The binder covers a stretch of strands and loops on a CHRD domain-containing protein from Bacillus, where aromatic and aliphatic side chains alternate with scattered charges. The structures, and all effects on binding, are a model's predictions rather than measurements.

Target: MFFSNLCGVEEVPAVETMARGKAYFVLSQDNRSLEFKLRLYALDQVTMGHLHLGPKGTNGPVVGFLFGPIEKPISIEYAIFTGEITQANLAGSLAGHSLRDLVNEINVENIYINVRTVQHPSGEIRGQLSSCCC

Starting minibinder: MSVEELIKETLSFFTSWSMREGYAEDEDGIKYDVYIFEKKLNSGQRIKIIAYISDKQIKATLYMKSRGLPLKIEMKLNQKDLLEFARNWGSLQ

Predicted complex (target, then binder):
């Protein structure tokens, strides 16, 4: 299991927002899907969620598409986004690579998740992924 | 406005969707009355919304596909966000 806490101060530059998130990822037994659950709080006009390559405190390219753009932006006090990605959702330097290659980058804390909104098209909340279950 | 009036106004935005009443069951076997909305978008994607009828909570579950893969969004909405959602998603083409 991989986990991240998302908040605005983790964006670069930092975003002032009350929004928060928790992200959970599980690699399937056959290694062919990465299942995700995002618990998102206090977001206006959510549009998309991505995985990026890069260590904490840096900006890096998109390497995975989690969801979106959704057909119409959604504003929520609380929501749970449940889905999955496969190798086909990998992009940038991970395009054509395996989900195991993505996991290897997560294990060295070189992958972050962010959630984008209409007001923050490059991201409103962000967090580094780790293999810790906390 | 009352929860009943809010539900009625919310549903008025879904006139171009197929809509039916039904129920959903949680893992404890408890059944909830729901409205089920379905739409085929111009892109060919099919979207399903399950809106729970509850005096205690305003929530909906949106089932869709993102990049060809299932995406489920379970939402708890305040009154303002529910009406915004209904206006945007109920009028969807």
């Amino acid at each position: 299991m991989f986990f991240s806490n998302l908040c605005g101060v983790e964006e670069v530059p930092a975003v002032e927002t009350m929004a928060r998130g928790k992200a959970y990822f599980v690699l399937s037994q056959d290694n062919r899907s990465l299942e995700f659950k995002l618990r998102l709080y206090a977001l206006d006009q959510v549009t998309m969620g991505h995985l990026h390559l890069g260590p904490k405190g840096t900006n890096g390219p998109v390497v995975g598409f989690l969801f979106g753009p959704i057909e119409k932006p959604i504003s929520i006090e609380y929501a749970i986004f449940t889905g999955e990605i496969t190798q086909a959702n990998l992009a940038g330097s991970l395009a054509g690579h395996s989900l195991r290659d993505l996991v290897n980058e997560i294990n060295v804390e070189n992958i972050y998740i962010n959630v984008r909104t209409v007001q923050h098209p490059s991201g409103e909340i962000r967090g580094q992924l780790s293999s810790c279950c906390c | 406005m009352s929860v009943e009036e809010l539900i009625k106004e919310t549903l008025s935005f879904f006139t171009s969707w197929s809509m039916r009443e039904g129920y959903a069951e949680d893992e404890d076997g408890i059944k909830y009355d729901v409205y089920i909305f379905e739409k085929k978008l111009n892109s060919g994607q099919r979207i399903k919304i399950i809106a729970y009828i509850s005096d205690k909570q305003i929530k909906a579950t949106l089932y869709m596909k993102s990049r060809g893969l299932p995406l489920k969004i379970e939402m708890k909405l305040n009154q303002k966000d529910l009406l915004e959602f209904a206006r945007n998603w109920g009028s969807l083409q």

The binder's fifth strand pairs with the target's backbone at Tyr78, Ile80 and Thr82, while its second helix lies over target residues 71 to 76. Each candidate carries substitutions in the parent, the best binder so far.

We begin with D81V/L92R. Binder Asp81 touches target Ser75, near the like-charged Asp44, and binder Leu92 rests against target Glu71 and Lys72. Computed binding drops sharply. The valine only grazes Ser75, the arginine finds no stable partner, and binder Leu77 and Phe85 lose their hydrophobic contacts, suggesting that the helix sits less snugly.

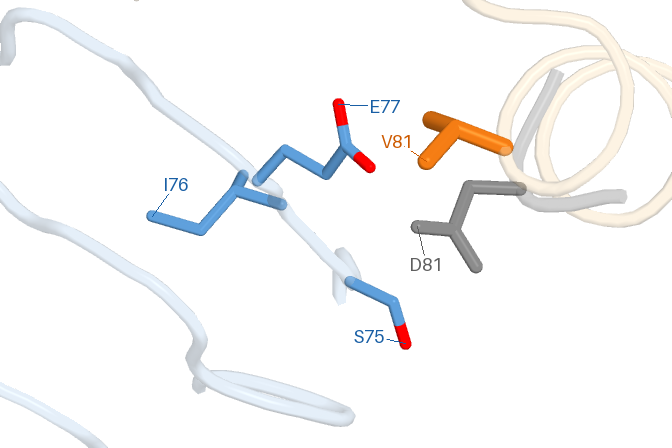
D81V near target Ser75, Ile76 and Glu77, with the old side chain gray, the new one orange and target residues blue. Throughout, dashed lines are the polar contacts of just the one model drawn; the text follows the consensus of the predictions, so the two can differ.

In R67K/I73R, binder Arg67 starts against target Phe65, hydrogen-bonded to the Gly68 backbone, and binder Ile73 against target Phe81. The candidate falls far behind in the prediction, with no reliable placement of the binder. Burying a charge in a hydrophobic patch is a plausible cause, though the substitutions are not separated.

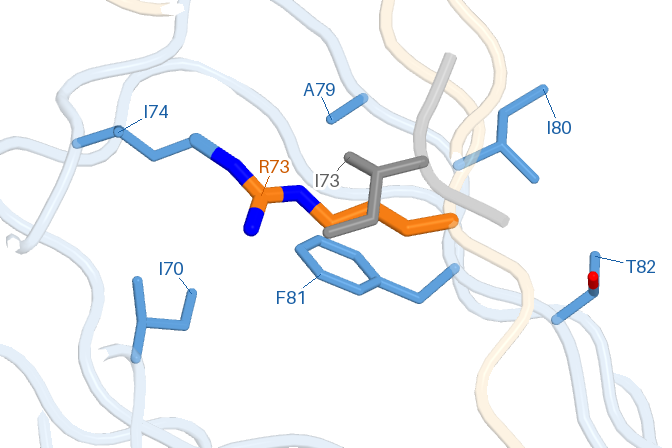
I73R with target Ile70, Ile74 and Phe81.

L41I/D81F alters binder Leu41, which touches target Glu71, and again the aspartate beside target Ser75. Computed binding hardly moves. The phenylalanine reaches target Ser75 and Ile76, but the isoleucine loses Glu71 and binder Phe85 loses target Ile74, so gains and losses may cancel.

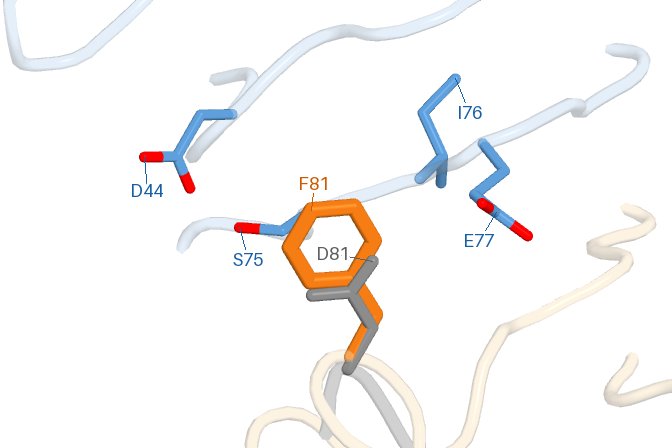
D81F with target Asp44, Ser75, Ile76 and Glu77.

R67Y/W89Y replaces the arginine on target Phe65 and binder Trp89, which touches target Glu71, Lys72 and Ile74. This candidate comes out ahead in the prediction and becomes the parent. Binder Tyr67 spreads across target Phe65 through Gly68, an aromatic-rich surface that plausibly suits a ring. Both tyrosines retain their predecessors' hydrogen bonds to the target backbone, and binder Lys76 gains a backbone hydrogen bond and salt bridge with target Glu77. Neither substitution can be credited alone.

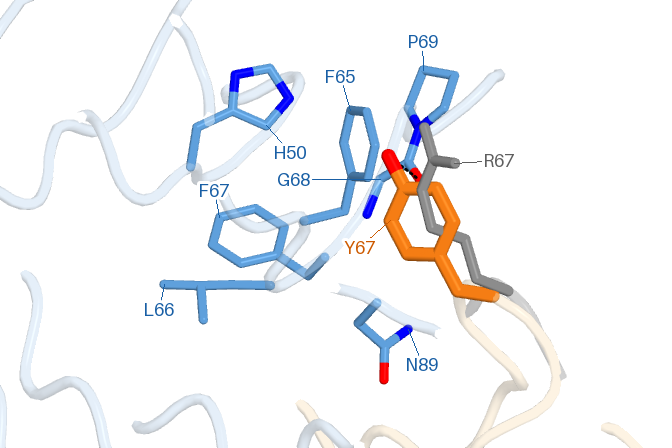
R67Y with target Phe65, Leu66, Phe67 and Gly68.

Next comes M75I/L77V. Binder Met75 spans target Ile74, Ile76 and Ala79, while binder Leu77 brushes target residues 74 to 76. The calculation strongly disfavors the pair. The isoleucine keeps only Ile76, the valine has no lasting contact, and the new links to target Glu77 vanish. These shorter, branched side chains probably lack the reach.

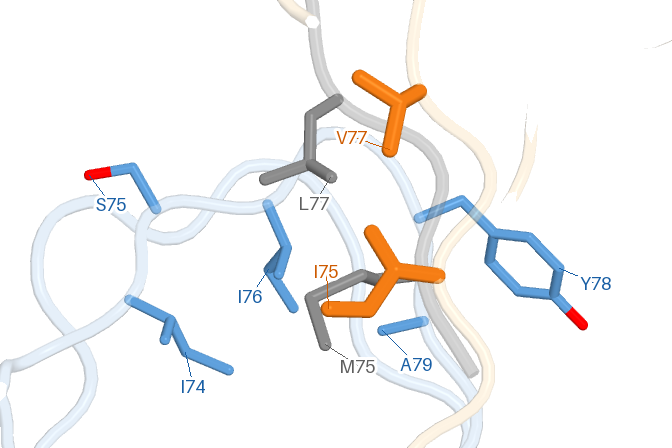
M75I/L77V with target Ile74, Ile76 and Ala79.

G22K/D81Y changes binder Gly22, which has no regular target contact, and the aspartate near target Asp44 and Ser75. Computed binding goes up, making this the parent. Binder Lys22 also stays off the target, but Tyr81 hydrogen-bonds to target Asp44 and lies along Ser75, Ile76 and Glu77. Trading repulsion for a hydrogen bond is an attractive explanation, although the lysine could contribute indirectly.

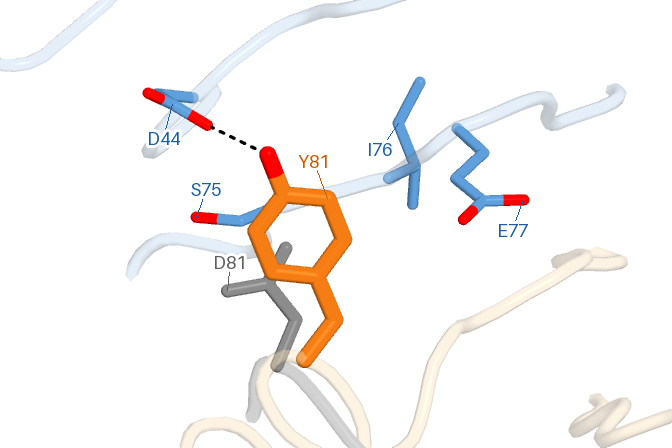
D81Y with target Asp44, Ser75, Ile76 and Glu77.

With I73S/E74V, the positions are binder Ile73, on target Phe81, and binder Glu74, backbone-paired with target Ile80. The candidate underperforms badly in silico. Both contacts persist, but binder Ser66 loses its hydrogen bond to target Gly68, and binder Met64 leaves target Ile70. A small polar serine may fill the space by Phe81 poorly.

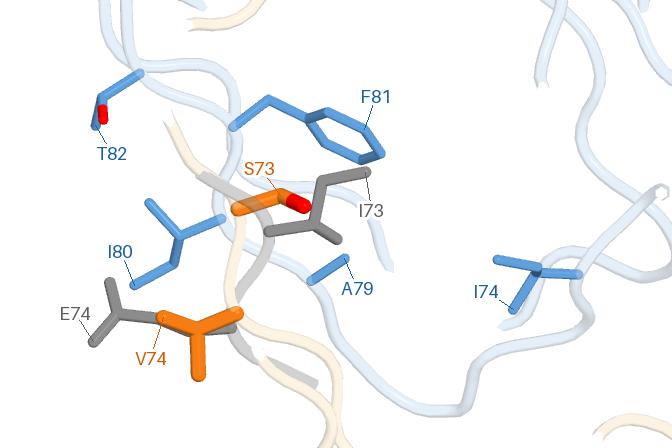
I73S/E74V with target Ile80, Phe81 and Thr82.

Y67R/Y81D restores two starting residues, removing the tyrosines on target Phe65 and Phe67 and beside target Asp44. The prediction is essentially unchanged. The arginine keeps Phe65 and the Gly68 hydrogen bond, while the aspartate sits near the like-charged target Glu77. The contacts do not explain this tolerance, which cautions against crediting the earlier gains to those two rings.

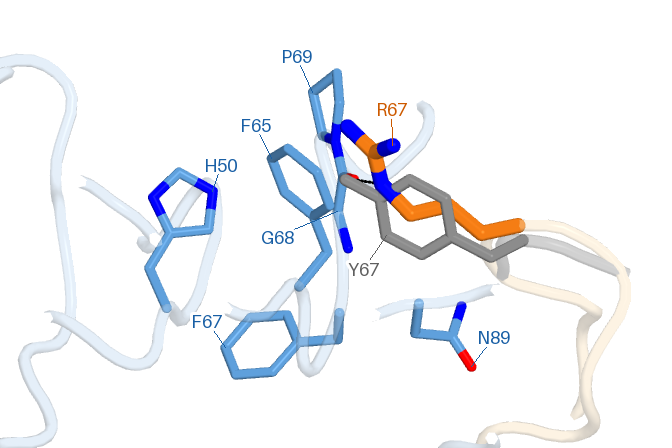
Y67R with target Phe65, Phe67 and Gly68.

In I47N/E74S, binder Ile47 touches target Glu71, and Glu74 pairs with the target's Ile80. The calculation finds little difference, so the parent stays. The asparagine hydrogen-bonds to Glu71, and the serine preserves the strand pairing, as expected of a bond between backbones.

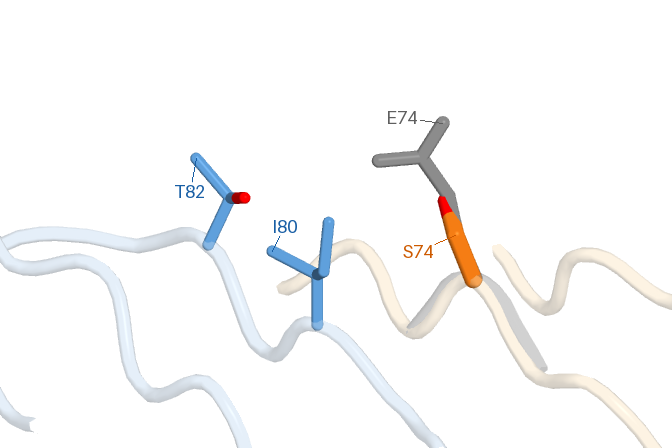
E74S with target Ile80 and Thr82.

L62V/Y89F involves binder Leu62, which skims target Ile74, and binder Tyr89, which contacts target Glu71, Lys72 and Ile74 and hydrogen-bonds to the Lys72 backbone. Computed binding holds level. The valine has no persistent contact, and the phenylalanine loses the hydrogen bond but touches target Ile70, Lys72 and Ile74. The ring seems to matter more than the hydroxyl.

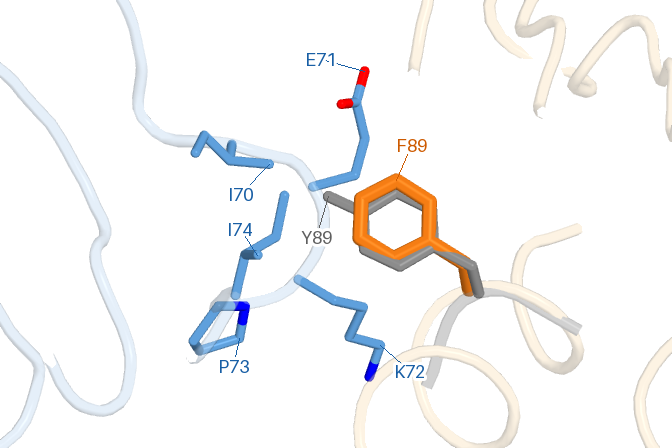
Y89F with target Ile70, Lys72 and Ile74.

Y67N/K72F replaces the tyrosine on target Phe65, Phe67 and Gly68, along with binder Lys72, which pairs with and touches target Thr82. It performs like the parent in silico. The phenylalanine keeps both Thr82 interactions, while the asparagine makes only glancing contacts, again suggesting that a ring at binder position 67 is optional.

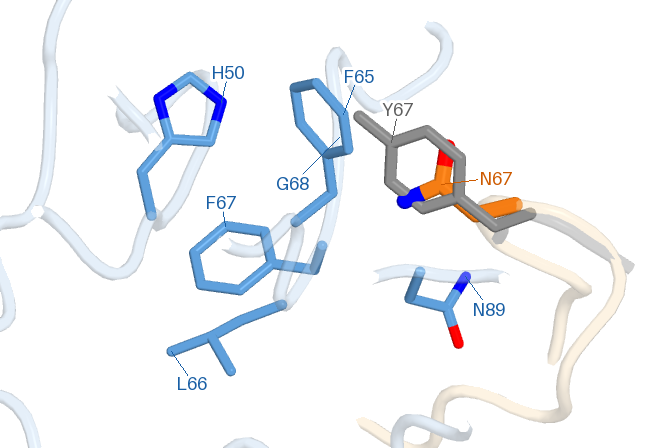
Y67N with target Phe65, Phe67 and Gly68.

For M64Q/L69N, binder Met64 starts against target Ile70, and binder Leu69 against target Glu84 and Ile85. Computed binding goes down steeply. The glutamine scarcely meets Ile70, and the asparagine gives up Ile85 while hydrogen-bonding to target Asn89 and the Glu84 backbone. Hydrogen bonds to target Glu77 also disappear. The new polar contacts apparently cannot replace the hydrophobic ones.

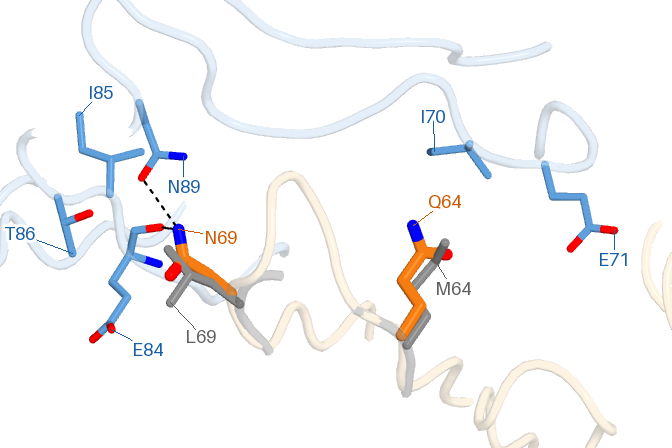
M64Q/L69N with target Ile70, Glu84, Ile85 and Asn89.

P70Y/I73F changes binder Pro70, in light contact with target Thr82 through Glu84, and the isoleucine on target Phe81. The candidate comes out behind in the prediction. The tyrosine remains peripheral, while the phenylalanine adds target Phe67, Ile70 and Ile74. Binder Tyr67 and Lys72 each lose a contact, so crowding may be responsible, or perhaps loss of the proline's rigidity.

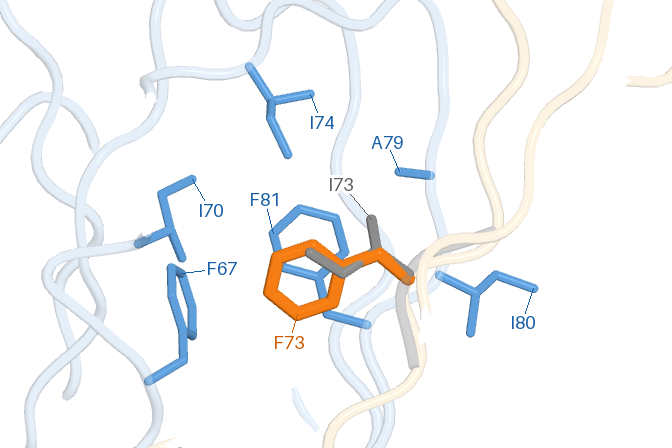
I73F with target Phe67, Ile70, Ile74 and Phe81.

L71I/Y89F alters binder Leu71, against target Phe36 and Phe67, and the tyrosine beside target Lys72. The calculation favors neither candidate nor parent. The isoleucine keeps both aromatic partners and adds target Phe81, while the phenylalanine again covers target Ile70, Lys72 and Ile74. Both substitutions preserve nonpolar bulk, which probably suffices.

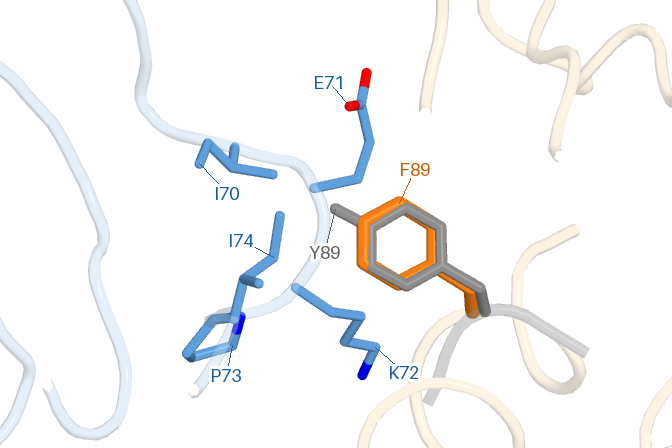
Y89F with target Ile70, Lys72 and Ile74.

I73V/Y81H shortens the isoleucine on target Phe81 and replaces the tyrosine bonded to target Asp44. Predicted binding stays about where it was. The valine still meets Phe81, and the histidine covers target Ser75 through Glu77 without the Asp44 hydrogen bond, which therefore looks dispensable.

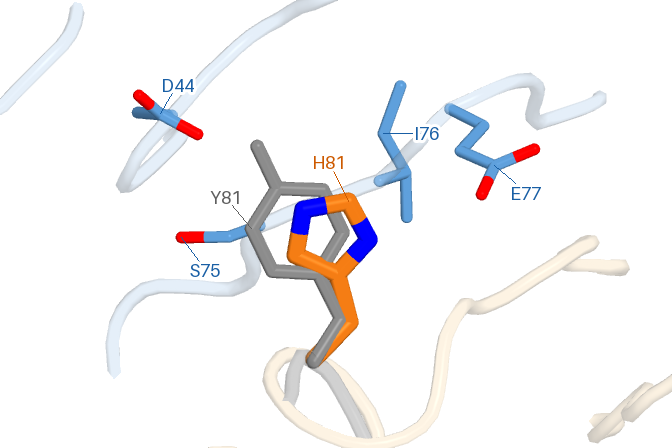
Y81H with target Asp44, Ser75, Ile76 and Glu77.

L62I/I73L swaps isomers at binder Leu62, grazing target Ile74, and binder Ile73, on target Phe81. The result is a tie in silico. The isoleucine has no consistent contact, while the leucine retains Phe81, suggesting that a medium-sized aliphatic group serves there whatever its branching.

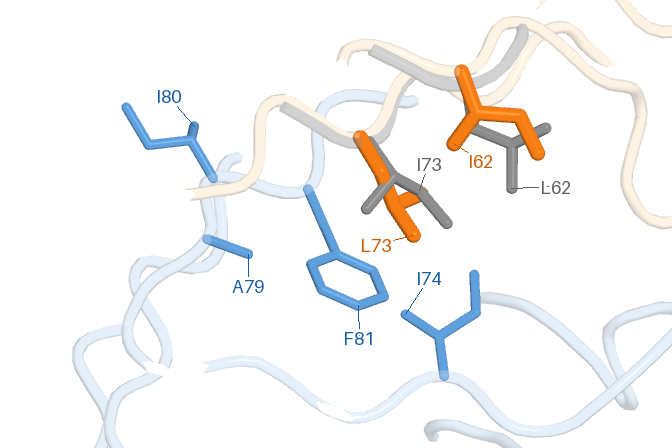
L62I/I73L with target Ile74 and Phe81.

The best design overall is thus the parent carrying G22K/R67Y/D81Y/W89Y, which comes out far ahead of the start and has a confidently predicted interface.

Final binder: MSVEELIKETLSFFTSWSMREKYAEDEDGIKYDVYIFEKKLNSGQRIKIIAYISDKQIKATLYMKSYGLPLKIEMKLNQKYLLEFARNYGSLQ

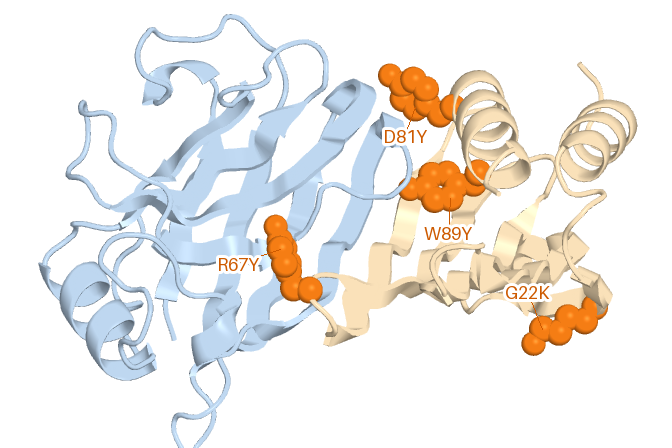
The final complex, target pale blue and binder pale orange, with side chains that differ from the start as orange spheres.

The predictions favor a binder strand paired with target Glu77, Tyr78, Ile80 and Thr82, with nonpolar side chains covering the neighboring hydrophobic surface. On the binder, that means leucine or isoleucine at 71 for target Phe36 and Phe67, and isoleucine, leucine or valine at 73 for target Phe81. Met75 and Leu77 are best kept long enough to reach target Ile76, and Met64 and Leu69 hydrophobic for target Ile70 and Ile85. An aromatic ring at binder position 89 suits target Lys72 and Ile74. The best design has tyrosines at binder positions 67 and 81, although both tolerate alternatives, as do 72 and 74, where the backbone makes the pairing.

The calculations disfavor candidates with arginine, serine or phenylalanine at binder position 73, shortening at 75 and 77, polar residues at 64 and 69, or D81V/L92R. Each warning comes from paired substitutions, so the individual cause remains an inference.